Side-chain swaps in a nanobody against a Stenotrophomonas TetR regulator

The target was the TetR transcriptional regulator CgmR-like C-terminal domain-containing protein from Stenotrophomonas.

Target sequence: MNPNSKITHAPHPGVPVPATEASAAAVLRFDDAVRQRMAIDPMAYGRFSRAYIATLLDASRSAATGAHTRCVDPDWISARRRWLHERLQQHPEEGRDPRLIAARYAADGVWLQSACTGRPAAGDTDRVLHALMAMTRPAH

Starting nanobody, numbered sequentially along the chain: QLQLVESGGGLVQAGGSMRLSCAASGSISKSTTGWHRQAPGKQRELVAAILKRFTLYDDSVKGRFTISRDNTKNTVYLQMNSLKVEDTAVYYCARYDEDSFTFAYWGQGTQVTVSS

This is the structural model for those sequences.
Amino acid sequence: MNPNSKITHAPHPGVPVPATEASAAAVLRFDDAVRQRMAIDPMAYGRFSRAYIATLLDASRSAATGAHTRCVDPDWISARRRWLHERLQQHPEEGRDPRLIAARYAADGVWLQSACTGRPAAGDTDRVLHALMAMTRPAH
Amino acid sequence: QLQLVESGGGLVQAGGSMRLSCAASGSISKSTTGWHRQAPGKQRELVAAILKRFTLYDDSVKGRFTISRDNTKNTVYLQMNSLKVEDTAVYYCARYDEDSFTFAYWGQGTQVTVSS
């Protein structure tokens, strides 16, 4: 018995598995894309939320990724949730603003539908992106 | 109407240097300007961008390329040093549009070819 092989490979329906190296690498790529979009966005209000939304909707357009082999990757979901919690601590105004929260939740919904069906959730992702971006403007 | 005109491209030996210029028909002082490139068979990718004092670089060019601007000439520059064959691409200047939150205004592009 190899003592370093503590992780069982037996099927365990309903039992969560820990994040994998692949999921950690995917979160780092997501983080990098978000940071790049923020760096070029001249509007301070909503900057993180816009970068998050655009990055996630770009991911939802890729019909050939992951979705065709699995409905949803729980390791990716867990790793992204932890990542988001940490980033919102760096942008606390974004974590408390109901409009920005709603816009991010809507983007999560678009991605989830794409991940589960292998098809763009809204049919016209560019129009949905435009609408979500409009939600991130300061209210008058 | 905003116009962007690139210049400075051409043929250069690996290890060499080249400077690209992007002349804009309007003010650049409060907007984001980016240099993108598209290698044959690849998607267009952001190489460098500048917004006020902030600069951003793709990891593949960090330390070799420097983006800068001259607000009085409405011109953005890309200084490319230590060029590699994989830097061969058409280089595009682009302006970020705050209404669409994307790079929406593009120049015609300038070819950069790095020979070994």
């Amino acid at each position: 018995m190899n003592p370093n092989s503590k992780i069982t490979h037996a099927p365990h329906p309903g039992v969560p598995v820990p994040a994998t190296e692949a999921s950690a690498a995917a979160v780092l790529r997501f983080d990098d894309a978000v940071r790049q979009r923020m760096a070029i966005d001249p509007m301070a209000y909503g900057r993180f939320s816009r970068a998050y939304i655009a990055t996630l909707l770009d991911a939802s357009r890729s019909a050939a990724t992951g979705a065709h082999t699995r409905c949803v990757d729980p390791d990716w979901i867990s790793a992204r949730r932890r990542w988001l919690h940490e980033r919102l601590q760096q942008h606390p105004e974004e974590g408390r603003d109901p409009r920005l929260i709603a816009a991010r939740y809507a983007a999560d919904g678009v991605w989830l539908q794409s991940a589960c069906t292998g098809r763009p959730a809204a049919g016209d992702t560019d129009r949905v992106l435009h609408a979500l971006m409009a939600m991130t403007r300061p209210a008058h | 109407q905003l116009q962007l005109v690139e210049s400075g491209g051409g043929l250069v030996q690996a290890g060499g240097s080249m400077r690209l210029s992007c002349a804009a028909s309007g003010s650049i002082s409060k907007s984001t300007t980016g240099w993108h490139r598209q290698a044959p068979g690849k998607q267009r990718e952001l190489v460098a961008a500048i917004l006020k004092r902030f600069t951003l670089y793709d990891d593949s060019v960090k330390g070799r390329f420097t983006i800068s601007r001259d607000n009085t000439k409405n011109t953005v520059y890309l200084q490319m040093n230590s060029l590699k064959v994989e830097d061969t691409a058409v280089y595009y200047c682009a302006r970020y549009d705050e209404d669409s939150f994307t790079f929406a205004y593009w120049g015609q592009g300038t070819q950069v070819t790095v020979s070994s």

All structures and binding outcomes here were predicted from computer models of the complex, and none was measured.

Introduced into the starting binder, F101W was a setback for predicted binding. The binder's Phe101, in the CDR3 loop, had nestled against the target's Met43, Arg50, Met133 and Arg137. Methionines and the long stems of arginines make good neighbours for an aromatic ring. With tryptophan the binder could not be placed reliably, perhaps because the larger ring did not fit. The starting design remained the baseline, the best so far.

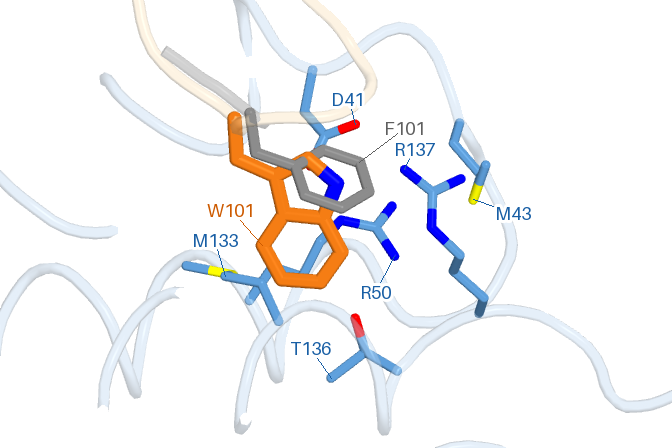
F101W overlaid on the earlier pose, with the old side chain in gray, the new one in orange, and target residues including Met43, Arg50, Met133 and Arg137 in blue. Throughout, dashed lines are the polar contacts of just the one model drawn; only those that persist from model to model count as bonds in the text.

Relative to that baseline, Y96F lowered predicted affinity. Tyr96 in CDR3 had rested against the target's Pro42, a common pairing of rings. Phenylalanine lacks only the hydroxyl, yet the candidate gave no dependable model of the complex. The contacts did not explain why that group mattered, and tyrosine stayed.

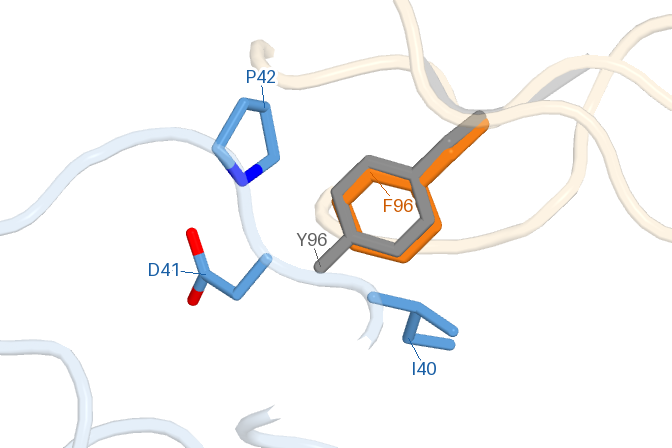
Y96F overlaid on the earlier pose, beside the target's Ile40, Asp41 and Pro42.

According to the prediction, F54G with L56F made the binder far better at holding the target. Both swaps lay in CDR2, where position 54 made no lasting contact before or after. The binder's Leu56 had touched Gln36 and Ile40 on a target helix, and Phe56 reached Ala39 as well, plausibly because a broad ring covered more of the helix. Elsewhere, the binder's Leu46 settled against the target's Gln36 and Ile40, while binder Thr32 lost its hydrogen bond to the Ile40 backbone and binder Leu51 left the target's Pro42. Neither swap could take the credit alone, and both entered the new baseline.

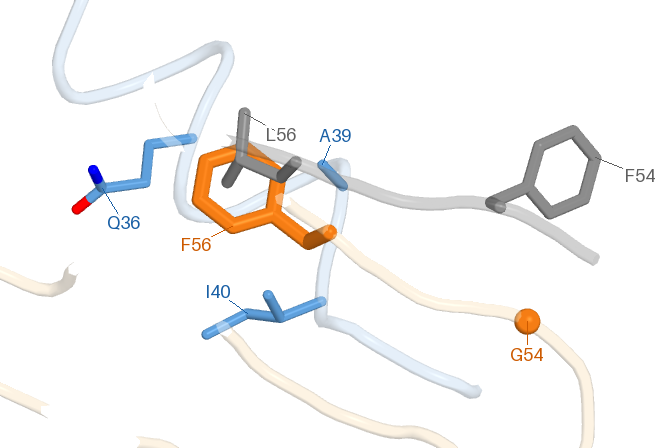
L56F and F54G, with the target's Gln36, Ala39 and Ile40.

For the candidate carrying Y96R and T102R, the computed strength of binding shrank sharply. In CDR3, Tyr96 had lain against the target's Ile40 and Pro42, whereas Thr102 had no regular partner. No trustworthy arrangement emerged with the arginines. Putting a charge against that nonpolar patch was a possible cause, though the swaps were not separated. Both were dropped.

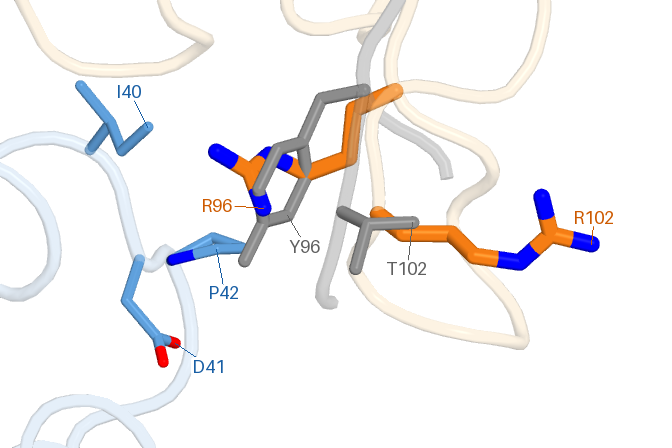
Y96R and T102R overlaid on the earlier pose, near the target's Ile40, Asp41 and Pro42.

Computed against the baseline, D58R with F103H came out strongly negative for binding. The binder's Asp58, in CDR2, had only grazed the target's Gln36, and Phe103 in CDR3 had leaned on the target's Ile40. The candidate's position on the target was uncertain. Either the charge reversal or a more polar ring beside isoleucine could have been responsible, and neither swap was kept.

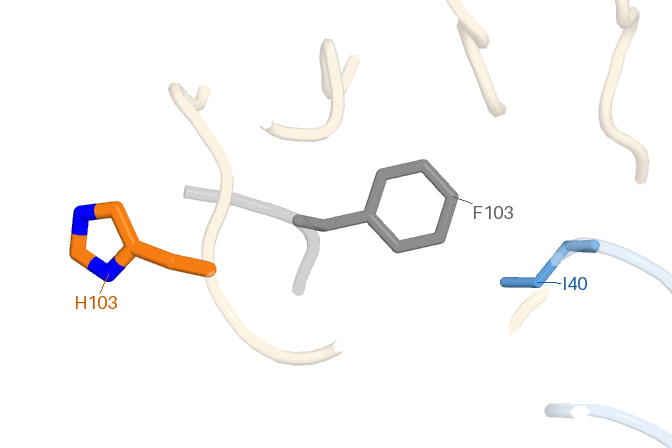
F103H overlaid on the earlier pose, beside the target's Ile40.

T33M with F56Y was worth a look, because it improved predicted binding. Position 33, in CDR1, had no stable contact as either residue. The binder's Tyr56 preserved the ring's packing against the target's Gln36, Ala39 and Ile40 and added a hydrogen bond to Gln36. Tyrosine seemed suited to this partly polar surface, although an indirect effect of the methionine could not be excluded. Both swaps were carried forward.

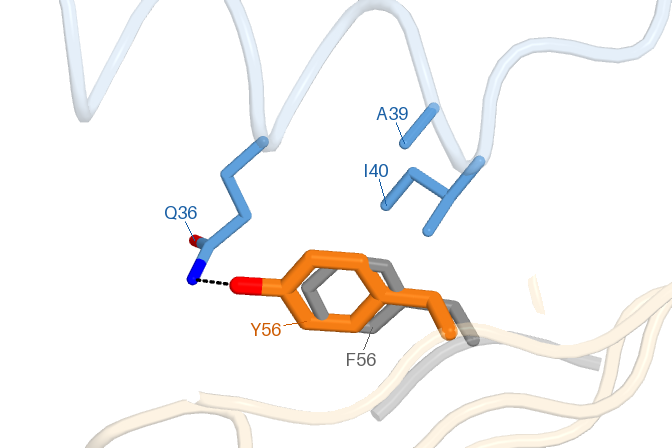
F56Y, with the target's Gln36, Ala39 and Ile40.

Introduced into this new baseline, F101P was a severe setback for modelled binding. The swap removed the ring that had sat among the target's Met43, Arg50, Met133 and Arg137, and no convincing complex was found. Proline has little reach and restricts the backbone, so it may have both emptied the site and bent CDR3. Phenylalanine was retained.

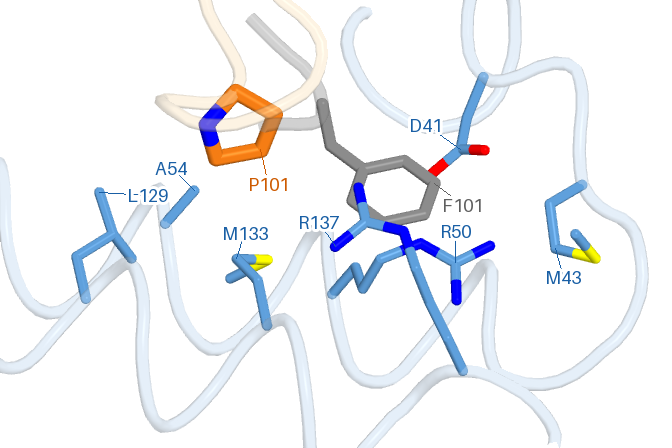
F101P, with target residues including Met43, Arg50, Met133 and Arg137.

Compared with the baseline, S100V kept predicted affinity about level. Ser100 in CDR3 had brushed the target's Met133, and valine instead lay against the target's His130. The new contact brought no evident benefit, so serine stayed.

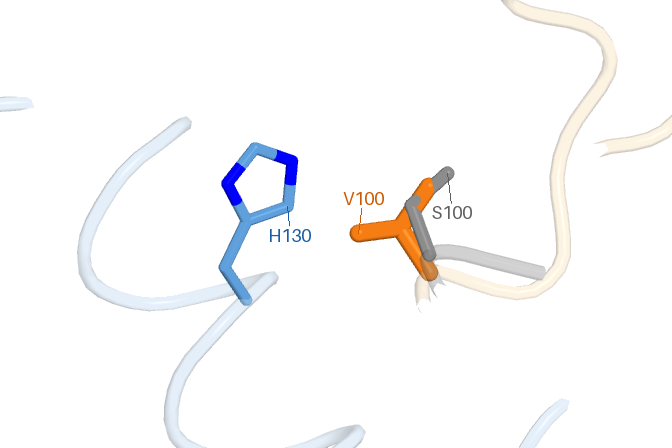
S100V beside the target's His130.

In the prediction, F101Y with F103Y made the binder far worse at holding the target. Of these CDR3 rings, Phe101 had occupied the site around the target's Met43 and Met133, and Phe103 had met the target's Ile40. With a hydroxyl on each, the binder had no reliable placement. Burying a polar group without a partner is costly, which might have applied at either position. The baseline stood.

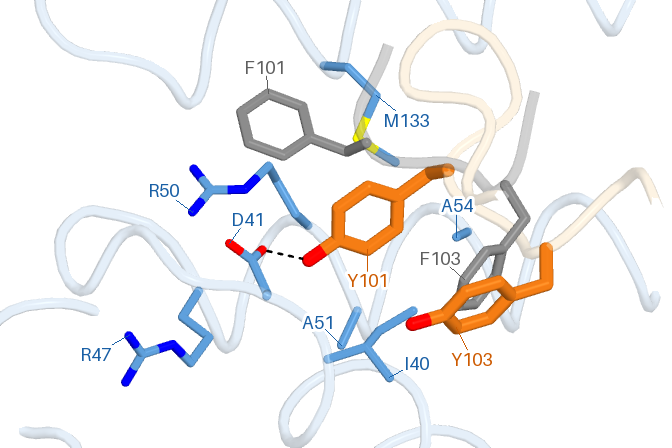
F101Y and F103Y, with target residues including Ile40, Arg50 and Met133.

For the Y56R candidate, the expected strength of binding shrank. Arginine in CDR2 still touched the target's Gln36 and Ala39, but lacked tyrosine's hydrogen bond to Gln36 and its contact with Ile40. The binder shifted, and its Leu46 came away from Gln36. A flexible, charged chain probably covered the helix less well than a ring, and tyrosine was kept.

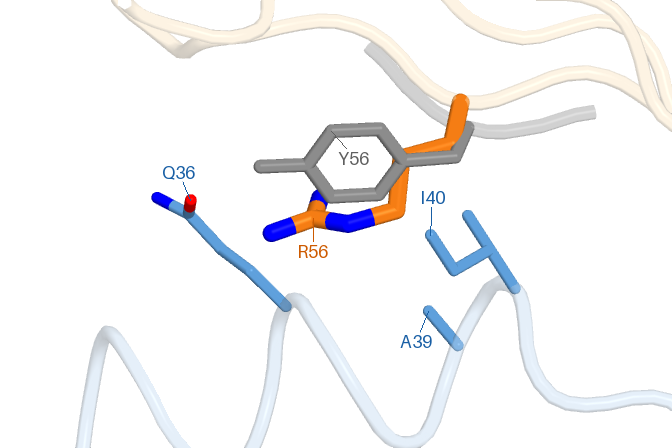
Y56R, with the target's Gln36, Ala39 and Ile40.

Set against the baseline, L51G was computed to be positive for binding. Leu51 in CDR2 had pressed on the target's Ile40, which glycine hardly reached, and the binder moved. Its Thr32 now packed against Ile40 and regained the hydrogen bond to that residue's backbone, while its framework Gln43 formed a hydrogen bond to the target's Arg61. In exchange, binder Leu46 left the target's Gln36 and Ile40, and binder Tyr56 lost its bond to Gln36. Removing bulk apparently allowed a more favorable seating. Gly51 joined the baseline.

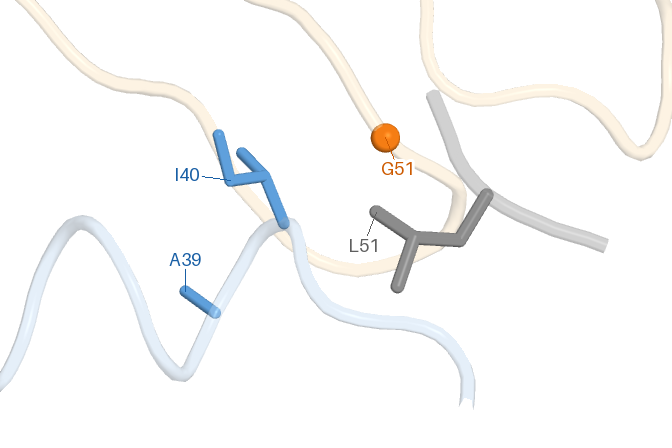
L51G, with the target's Ala39 and Ile40.

G51V merited a look, because it impaired predicted binding. Valine restored packing against the target's Ile40 and reversed the preceding exchange: the binder's Leu46 contacts and Tyr56 hydrogen bond returned, while its Thr32 and Gln43 lost their holds. Valine and leucine thus behaved alike, suggesting that bulk here propped the binder out of its better position. Glycine stayed.

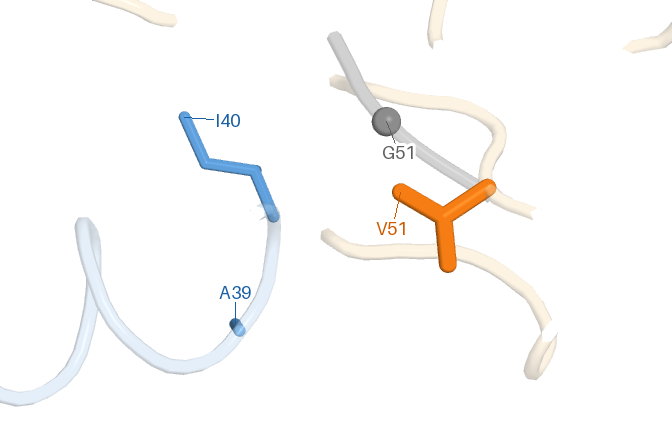
G51V, with the target's Ala39 and Ile40.

Introduced together, G51A and Y96F were a large setback for predicted binding. The binder's Gly51 had skimmed the target's Ile40 and its Tyr96 had rested on Pro42, but the candidate's model was too uncertain to assign contacts. Y96F had already done harm alone in the starting design, so alanine's share of the loss was unknown. Neither was adopted.

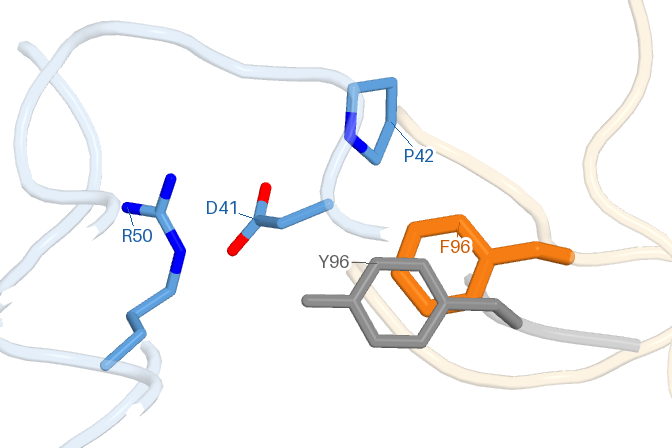
Y96F, with the target's Asp41, Pro42 and Arg50.

Relative to the baseline, Y96L with T102R greatly lowered modelled affinity. In CDR3, Leu96 gave up tyrosine's contact with the target's Pro42 and only grazed Ile40. The binder's Arg102 traded threonine's contact with target His130 for salt bridges to the target's Asp58 and Asp126 and packing against Leu129, but it also approached the positively charged target Arg61. The lost ring, charge repulsion or both may have outweighed the salt bridges, and the pair was set aside.

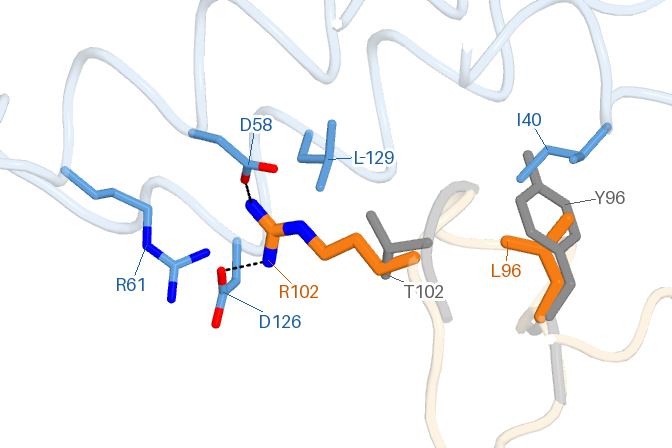
T102R and Y96L, with the old binder overlaid on the new pose near the target's Ile40, Asp58, Arg61, Asp126 and Leu129.

According to the prediction, T32M made the binder much worse at holding the target. Thr32 in CDR1 had both touched the target's Ile40 and hydrogen-bonded to its backbone. Methionine is longer and has no hydroxyl, which may explain why no well-defined complex resulted. Threonine remained.

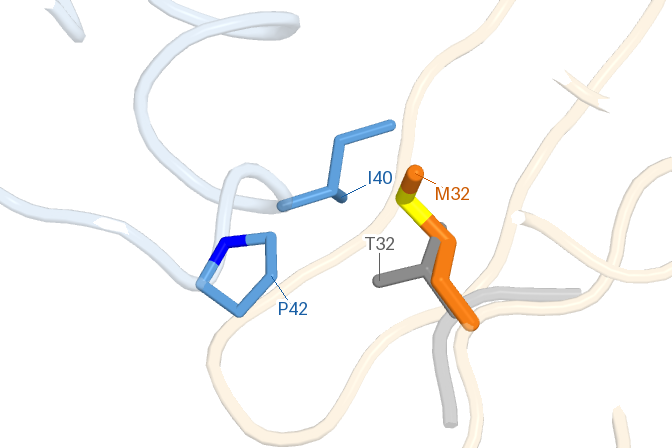
T32M, with the target's Ile40 and Pro42.

For the candidate with G54M and T102S, the predicted strength of binding fell. Met54 in CDR2 packed against the target's Ile40, which glycine had scarcely met, while Ser102 in CDR3 lost threonine's contact with the target's His130. The binder shifted, bringing its Leu46 onto the target's Gln36 and Ile40 and its Tyr96 onto Ile40, but detaching its Thr32 and Gln43. The resemblance to G51V suggested crowding in CDR2, although the serine might also have contributed. Both swaps were discarded.

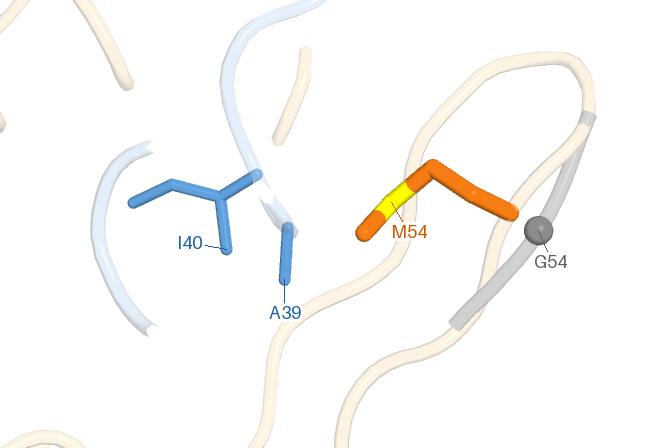
G54M, with the old binder overlaid on the new pose beside the target's Ala39 and Ile40.

Computed against the baseline, F101D was strongly negative for binding. The target's Arg50 and Arg137 might have seemed inviting to an acid, but phenylalanine had packed against them together with Met43 and Met133. Short, charged aspartate presumably could not replace that broad nonpolar surface. The candidate had no credible placement and was dropped.

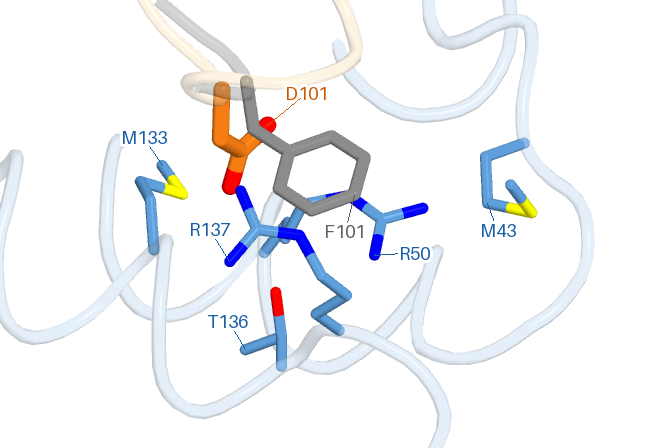
F101D overlaid on the earlier pose, with target residues including Met43, Arg50, Met133 and Arg137.

Y56S deserved a look, because it weakened predicted binding. The binder's Tyr56 had spanned the target's Gln36, Arg37 and Ile40. Serine no longer reached Arg37, and the bond between binder Gln43 and target Arg61 also disappeared. A hydroxyl without the ring's reach seemed insufficient, so the baseline held.

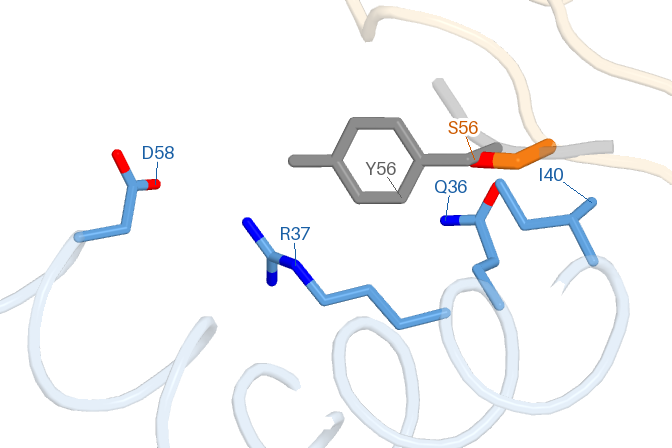
Y56S, with the target's Gln36, Arg37, Ile40 and Asp58.

The best design of the series carried T33M, L51G, F54G and L56Y relative to the start. It was predicted to bind far better, with a confidently modelled interface.

Final sequence: QLQLVESGGGLVQAGGSMRLSCAASGSISKSTMGWHRQAPGKQRELVAAIGKRGTYYDDSVKGRFTISRDNTKNTVYLQMNSLKVEDTAVYYCARYDEDSFTFAYWGQGTQVTVSS

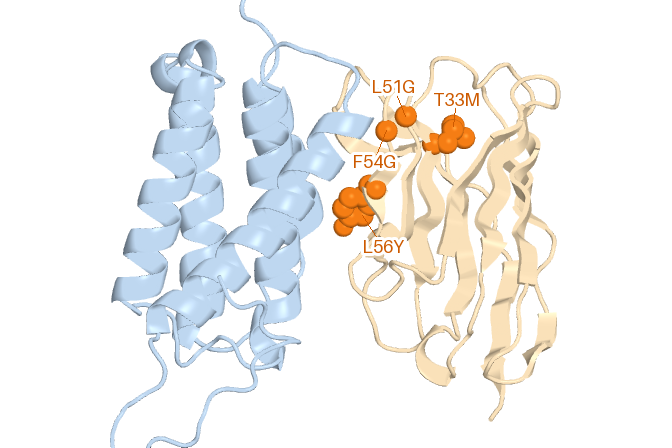
The whole final complex, with the target in pale blue, the binder in pale orange and the side chains that differ from the start as orange spheres.

Overall, the predictions favored a binder that covered the target from Gln36 to Pro42 and filled the site formed by the target's Met43, Arg50, Met133 and Arg137. That site preferred phenylalanine at binder position 101, where tryptophan, proline and aspartate each fared worse. Binder position 96 favored tyrosine against the target's Pro42, even over phenylalanine. Position 56 favored an aromatic ring along the target helix, tyrosine in the best design, and position 32 favored small, hydrogen-bonding threonine at the target's Ile40. Around this core, the binder's Gln43 and the backbone of its Arg44 bonded to target Arg61, its Lys62 formed a salt bridge with target Asp32, and its Thr102 touched target His130.

The predictions also favored leaving room near the target's Ile40, with glycine at binder position 51 and, less certainly, at 54. They argued against adding bulk there merely to gain contact, and against trading interface rings for charged or small side chains. More polar rings at binder position 103 and arginine at 58 or 102 appeared only in losing pairs, so they were suspect, though their individual costs remained unknown.